We began with a 64-residue helical minibinder that had no convincing resting place on its target, the glycolytic enzyme 2,3-bisphosphoglycerate-dependent phosphoglycerate mutase.

Target sequence: MSIKITYFVHGTTTDNEQHISSGWKDVELSELGVQQSIALKDQTKDQKFDVVFCSDLKRAHDSAKLAWEGIYEIIPDARLRECNYGKLNGASSDIVEPMQEEECIEKSFPEGESYEDVKARVADFLEFLKQDYDGKHIAIIAHKAPQLSLDVLLKGKAWEKALAEDWRKTKTWKPGWEYELK

Starting design: MESRIERYLEIIKEQQPDLSDDELDQFEQVLEVEFANNGLDDDDSDEAVRKVINRLFAIVYDND

All the structures and binding effects here were computed, not measured, and may be mistaken. Each variant was made from the best design so far, which I'll call the working design.

## Variant 1

First we examined Y61W/D64H, and predicted binding was diminished. The binder's third helix received a larger ring and its tail lost an acid. With no reliable pose before or after, contacts could not tell us why.

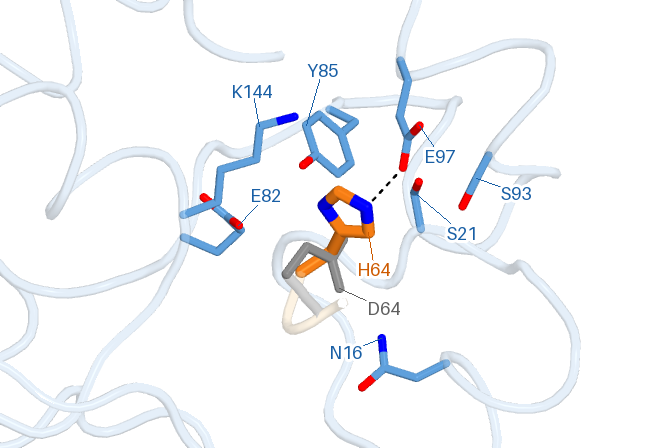
D64H near target Asn16, Glu82 and Lys144, with the old side chain gray, the new one orange and target residues blue. Throughout, dashed lines are the polar contacts of just the one model drawn; some don't hold up in repeat predictions, and the text doesn't count them.

## Variant 2

Judged against the starting design, I59R/Y61H conferred weaker predicted binding. Both mutations made the third helix more polar, and the binder's placement remained uncertain.

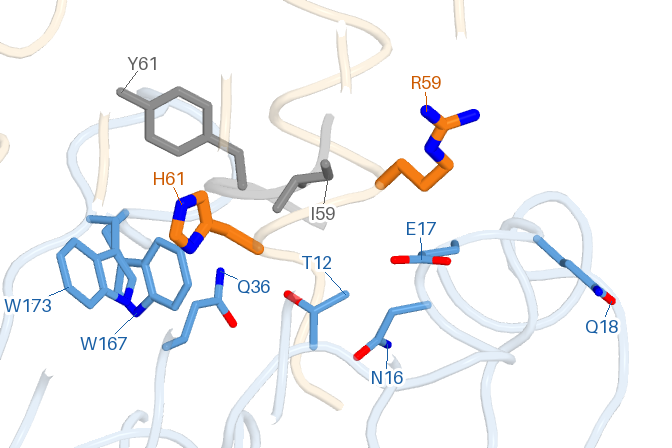
I59R/Y61H with target Glu17, Trp167 and Trp173.

## Variant 3

With R55K/Y61S present, the modelled hold loosened. The third helix traded one positive residue for another and lost an aromatic ring, again without a dependable pose.

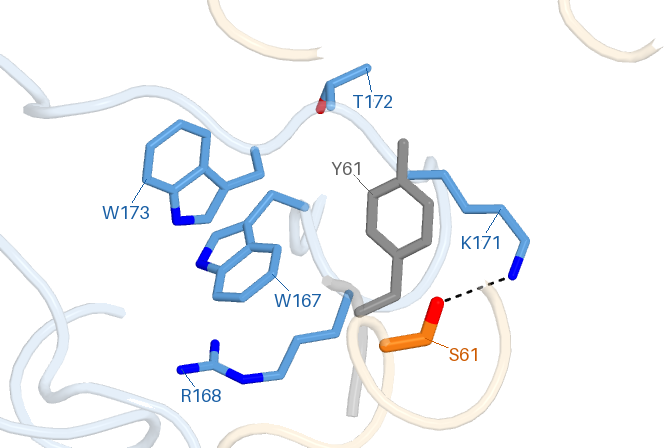
Y61S with target Trp167, Arg168 and Lys171.

## Variant 4

Following D22F/V60I/D64L, the binder was expected to bind less tightly. Hydrophobic side chains replaced acids in the second helix and tail, and a third-helix valine grew slightly, but no clear interface emerged.

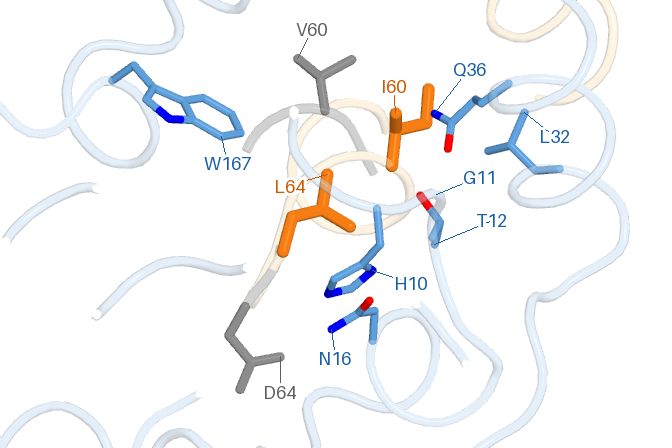
V60I/D64L with target His10, Gln36 and Trp167.

## Variant 5

Next came R55N/Y61L/D64N, which diminished computed binding. It removed two charges and a ring from the third helix and tail, leaving the placement unresolved. We kept the starting design.

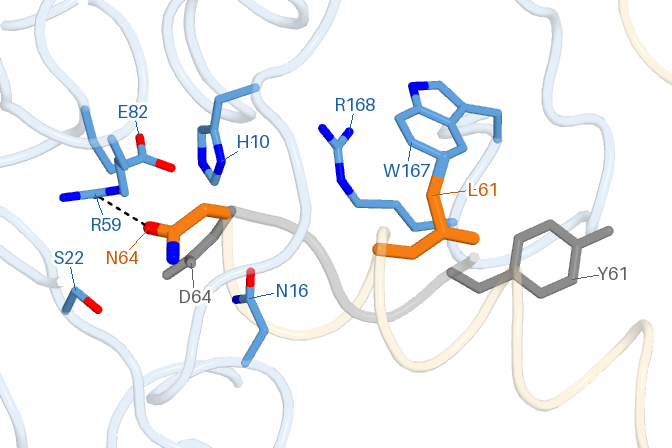
Y61L/D64N with target Asn16, Trp167 and Arg168.

## Variant 6

Compared with the start, Q16E/V60F conferred improved predicted binding, and a credible pose appeared. In a binder loop, Glu16 formed a salt bridge with target Lys171. On the third helix, Phe60 rested against target Trp173, whose broad ring suits an aromatic partner. Either mutation could have helped, and both entered the working design.

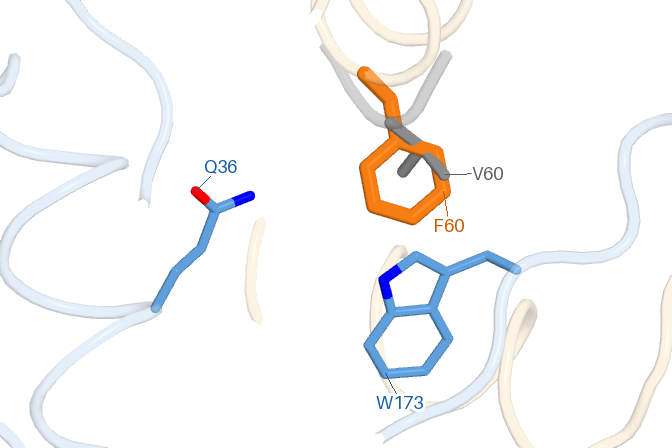
V60F with target Gln36 and Trp173.

## Variant 7

With E23K in place, the predicted hold loosened sharply. Glu23, on the binder's second helix, had lain against target Thr172 and Trp173 and hydrogen-bonded to their backbone. With lysine, the pose became uncertain again. A carboxylate can accept hydrogen bonds from backbone amides and lysine's charged tip cannot, so we had probably removed an anchor.

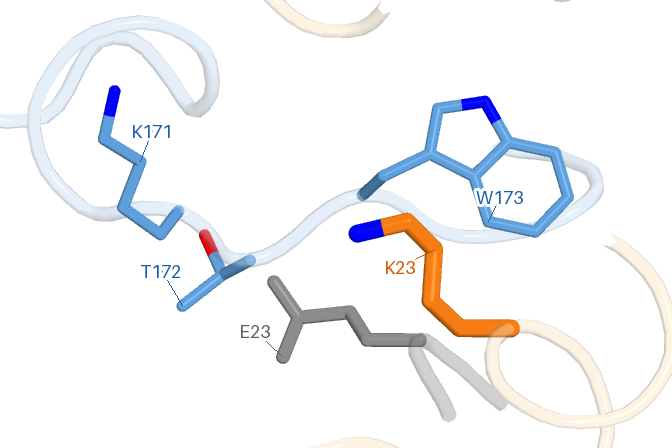
E23K with target Lys171, Thr172 and Trp173.

## Variant 8

Following Q29I, the binder was predicted to bind far more tightly. This second-helix position only grazed target Ala39 and Gln43, before and after. Elsewhere, binder Val33 gained packing against target Glu31, while hydrogen bonds from binder Glu23 to target Thr172 and binder Asp64 to target Arg59 disappeared. Perhaps the helix sat better, though these contacts hardly explained so large a gain. Ile29 was carried forward.

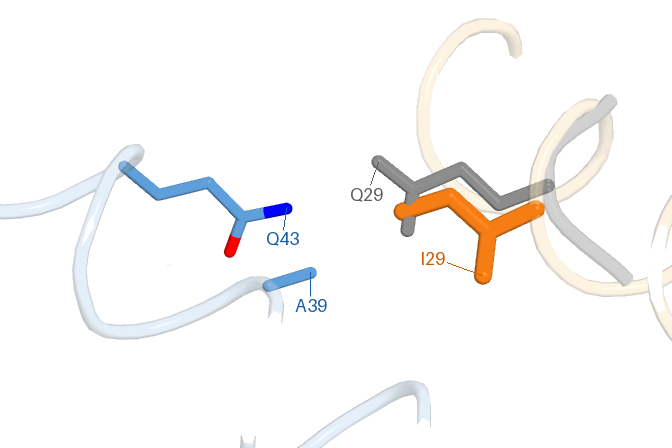
Q29I with target Ala39 and Gln43.

## Variant 9

We then examined L19N/F57M/F60A, and computed binding was greatly diminished. Binder loop position 19 still skimmed target Lys171, and position 57 still had no lasting contact. Ala60, however, gave up the packing against target Trp173 and merely brushed Trp167, while binder Tyr61 came off target Arg168. The missing ring was a likely cause, although three residues had changed together.

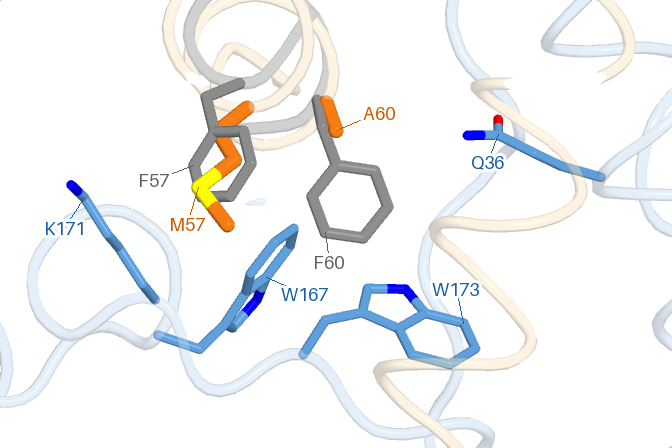
F57M/F60A with target Trp167, Lys171 and Trp173.

## Variant 10

Against the working design, D44M/F57I/N63I conferred stronger predicted binding. In the binder's tail, Asn63 had hydrogen-bonded to the backbone of target His10. Ile63 instead nestled against Val9, His10 and Thr12, keeping its backbone bond to Arg168. Binder Met44 made no persistent contact, and Ile57 just reached target Lys171.

Binder Glu16 also gained packing against Lys171, and Asp64 a backbone bond with target Lys144, while Asp62 lost packing against target His19. Burying the hydrophobic Ile63 plausibly helped, but it was never tested alone. We kept all three.

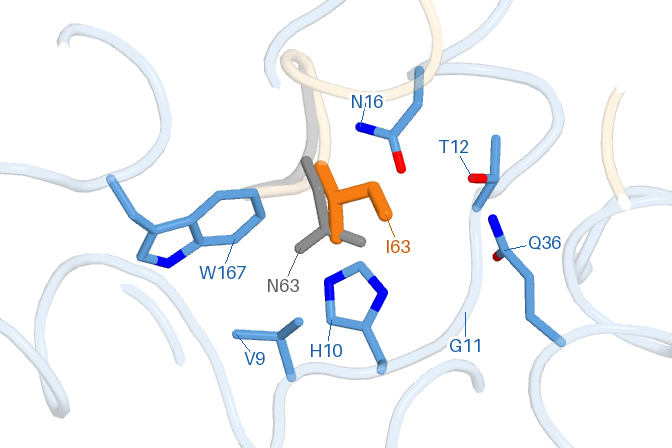
N63I with target Val9, His10 and Thr12.

## Variant 11

Once V33E was present, the modelled hold loosened. Val33, on the second helix, had fitted against target Glu31, Leu32 and Gln35. Glutamate lost the Gln35 contact and put a negative charge beside Glu31, which presumably repelled it.

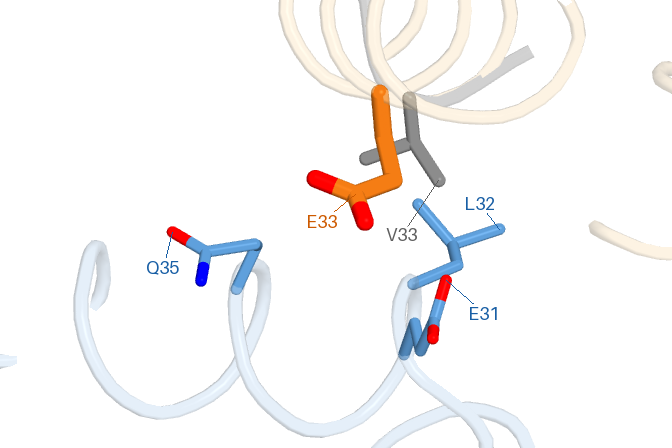
V33E with target Glu31, Leu32 and Gln35.

## Variant 12

After I12V/I53V/R55K, the binder was expected to bind about as tightly as before. These conservative swaps in the first and third helices involved no sustained target contact, old or new, and were not kept.

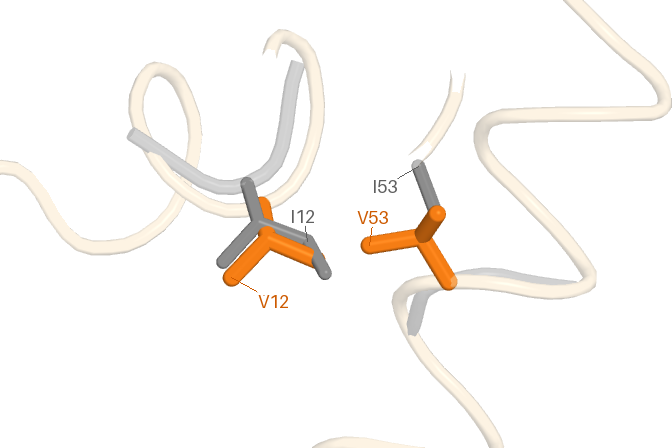
I12V/I53V, with no target residue near enough to draw.

## Variant 13

Here we examined F60L, which greatly diminished predicted binding. Where Phe60 had leaned on target Trp173, leucine only brushed Gln36 and Trp167. Binder Tyr61 picked up contact with Trp173, and Ile29 with target Gln35, but Glu16 lost its packing against Lys171. Since leucine is hydrophobic too, this single mutation suggested that the ring's size and flat shape mattered.

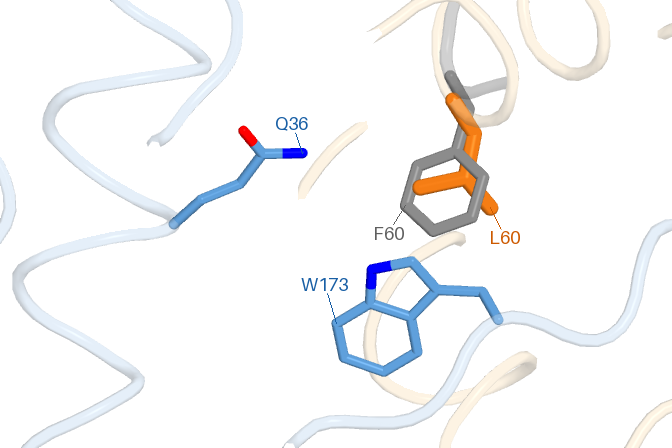
F60L with target Gln36 and Trp173.

## Variant 14

Judged against the working design, D22M/Q26N conferred much weaker computed binding. These second-helix positions still lay against target Pro175 and Trp173, respectively. Binder Glu16 gained a salt bridge to target Lys171, while Tyr61 lost its packing against target Arg168. The missing acid or shorter amide may have shifted the binder, but the contacts left the size of the drop unexplained.

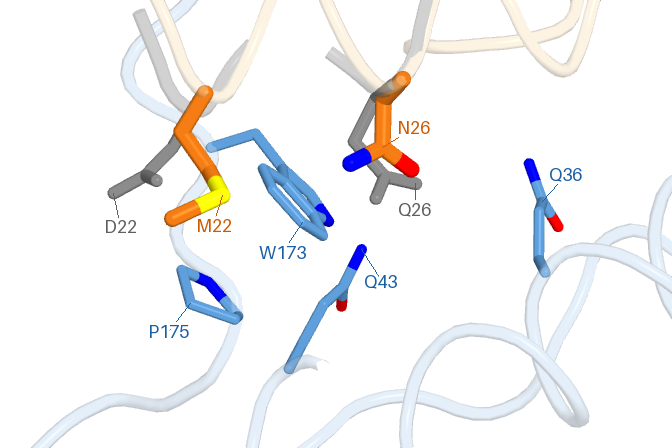
D22M/Q26N with target Trp173 and Pro175.

## Variant 15

With E14R present, the predicted hold stayed about the same. Neither side chain engaged the target from this first-helix position, which was probably why a charge reversal was tolerated. We retained Glu14.

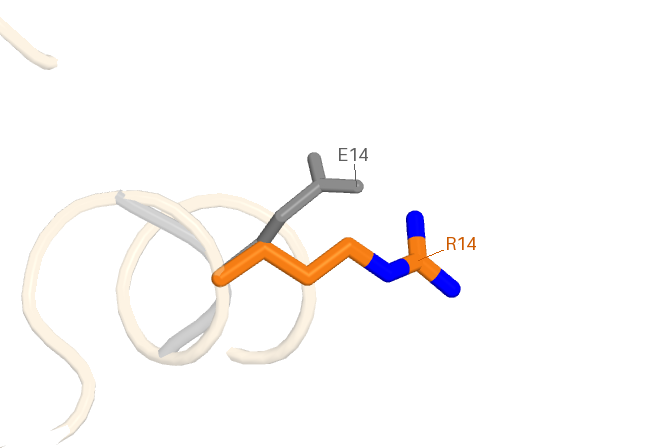
E14R, with no target residue close enough to show.

## Variant 16

Following E28I, the binder was modelled to bind about as tightly as the working design. This second-helix position stayed clear of the target either way. Its neighbour Ile29 gained packing against target Gln35 without evident benefit, and Glu28 stayed.

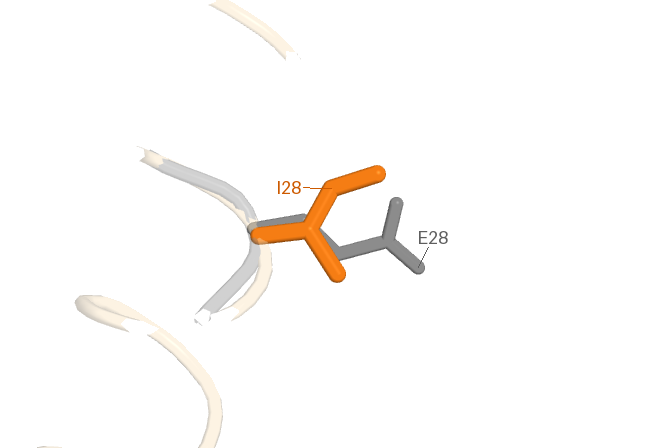
E28I, with no target residue within drawing range.

## Variant 17

We turned to I29V/I59K/D64Q, and predicted binding was greatly diminished. Yet much of it looked attractive. Val29 pressed against target Gln35, which isoleucine had only grazed, and Lys59 added a salt bridge to the existing contact with target Glu17. Gln64 removed a negative charge near target Glu82 and exchanged a hydrogen bond to Asn16 for bonds to Ser21, Ser93 and Glu97.

However, binder positions 16, 63 and 64 lost packing against target Lys171, Thr12 and Lys144, respectively. Perhaps the polar gains could not repay those losses, though no mutation could be singled out.

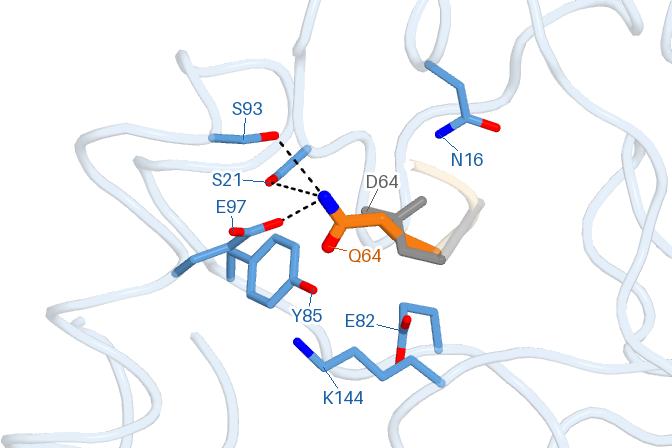
D64Q with target Asn16, Ser21, Glu82, Ser93, Glu97 and Lys144.

## What the predictions favored

The best design was variant 10, carrying Q16E/Q29I/D44M/F57I/V60F/N63I. It had a confidently modelled interface and far better predicted binding than the start.

Final design: MESRIERYLEIIKEQEPDLSDDELDQFEIVLEVEFANNGLDDDMSDEAVRKVINRLIAIFYDID

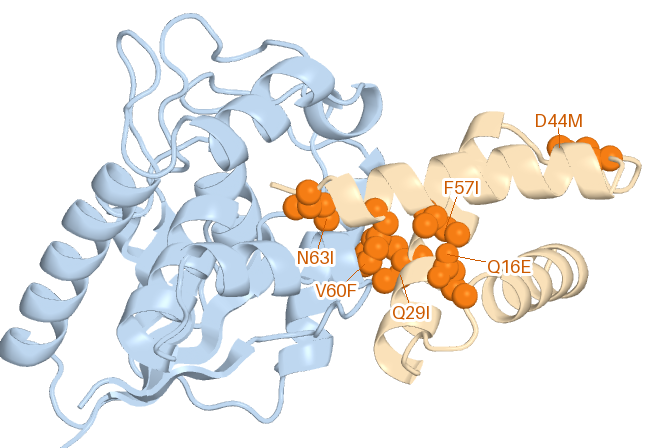
The final complex, with the target pale blue, the binder pale orange and side chains that differ from the start as orange spheres.

So what did this target want? The predictions most clearly favored an aromatic Phe60 against target Trp173, a hydrogen-bond acceptor like Glu23 at the nearby target backbone, and a nonpolar Val33 beside target Glu31 and Leu32. They also strongly preferred isoleucine to glutamine at binder position 29, for less obvious reasons.

Evidence from combined mutations was softer. It supported an acidic Glu16 near target Lys171, a hydrophobic Ile63 against target Val9, His10 and Thr12, and keeping binder Asp22 and Gln26. Binder Tyr61, whose ring lay against target Trp167, Arg168 and Lys171, also looked worth preserving.

The predictions argued against shrinking binder position 60, reversing the charge at 23 or placing an acid at 33, and against assuming that extra salt bridges and hydrogen bonds would make up for lost packing.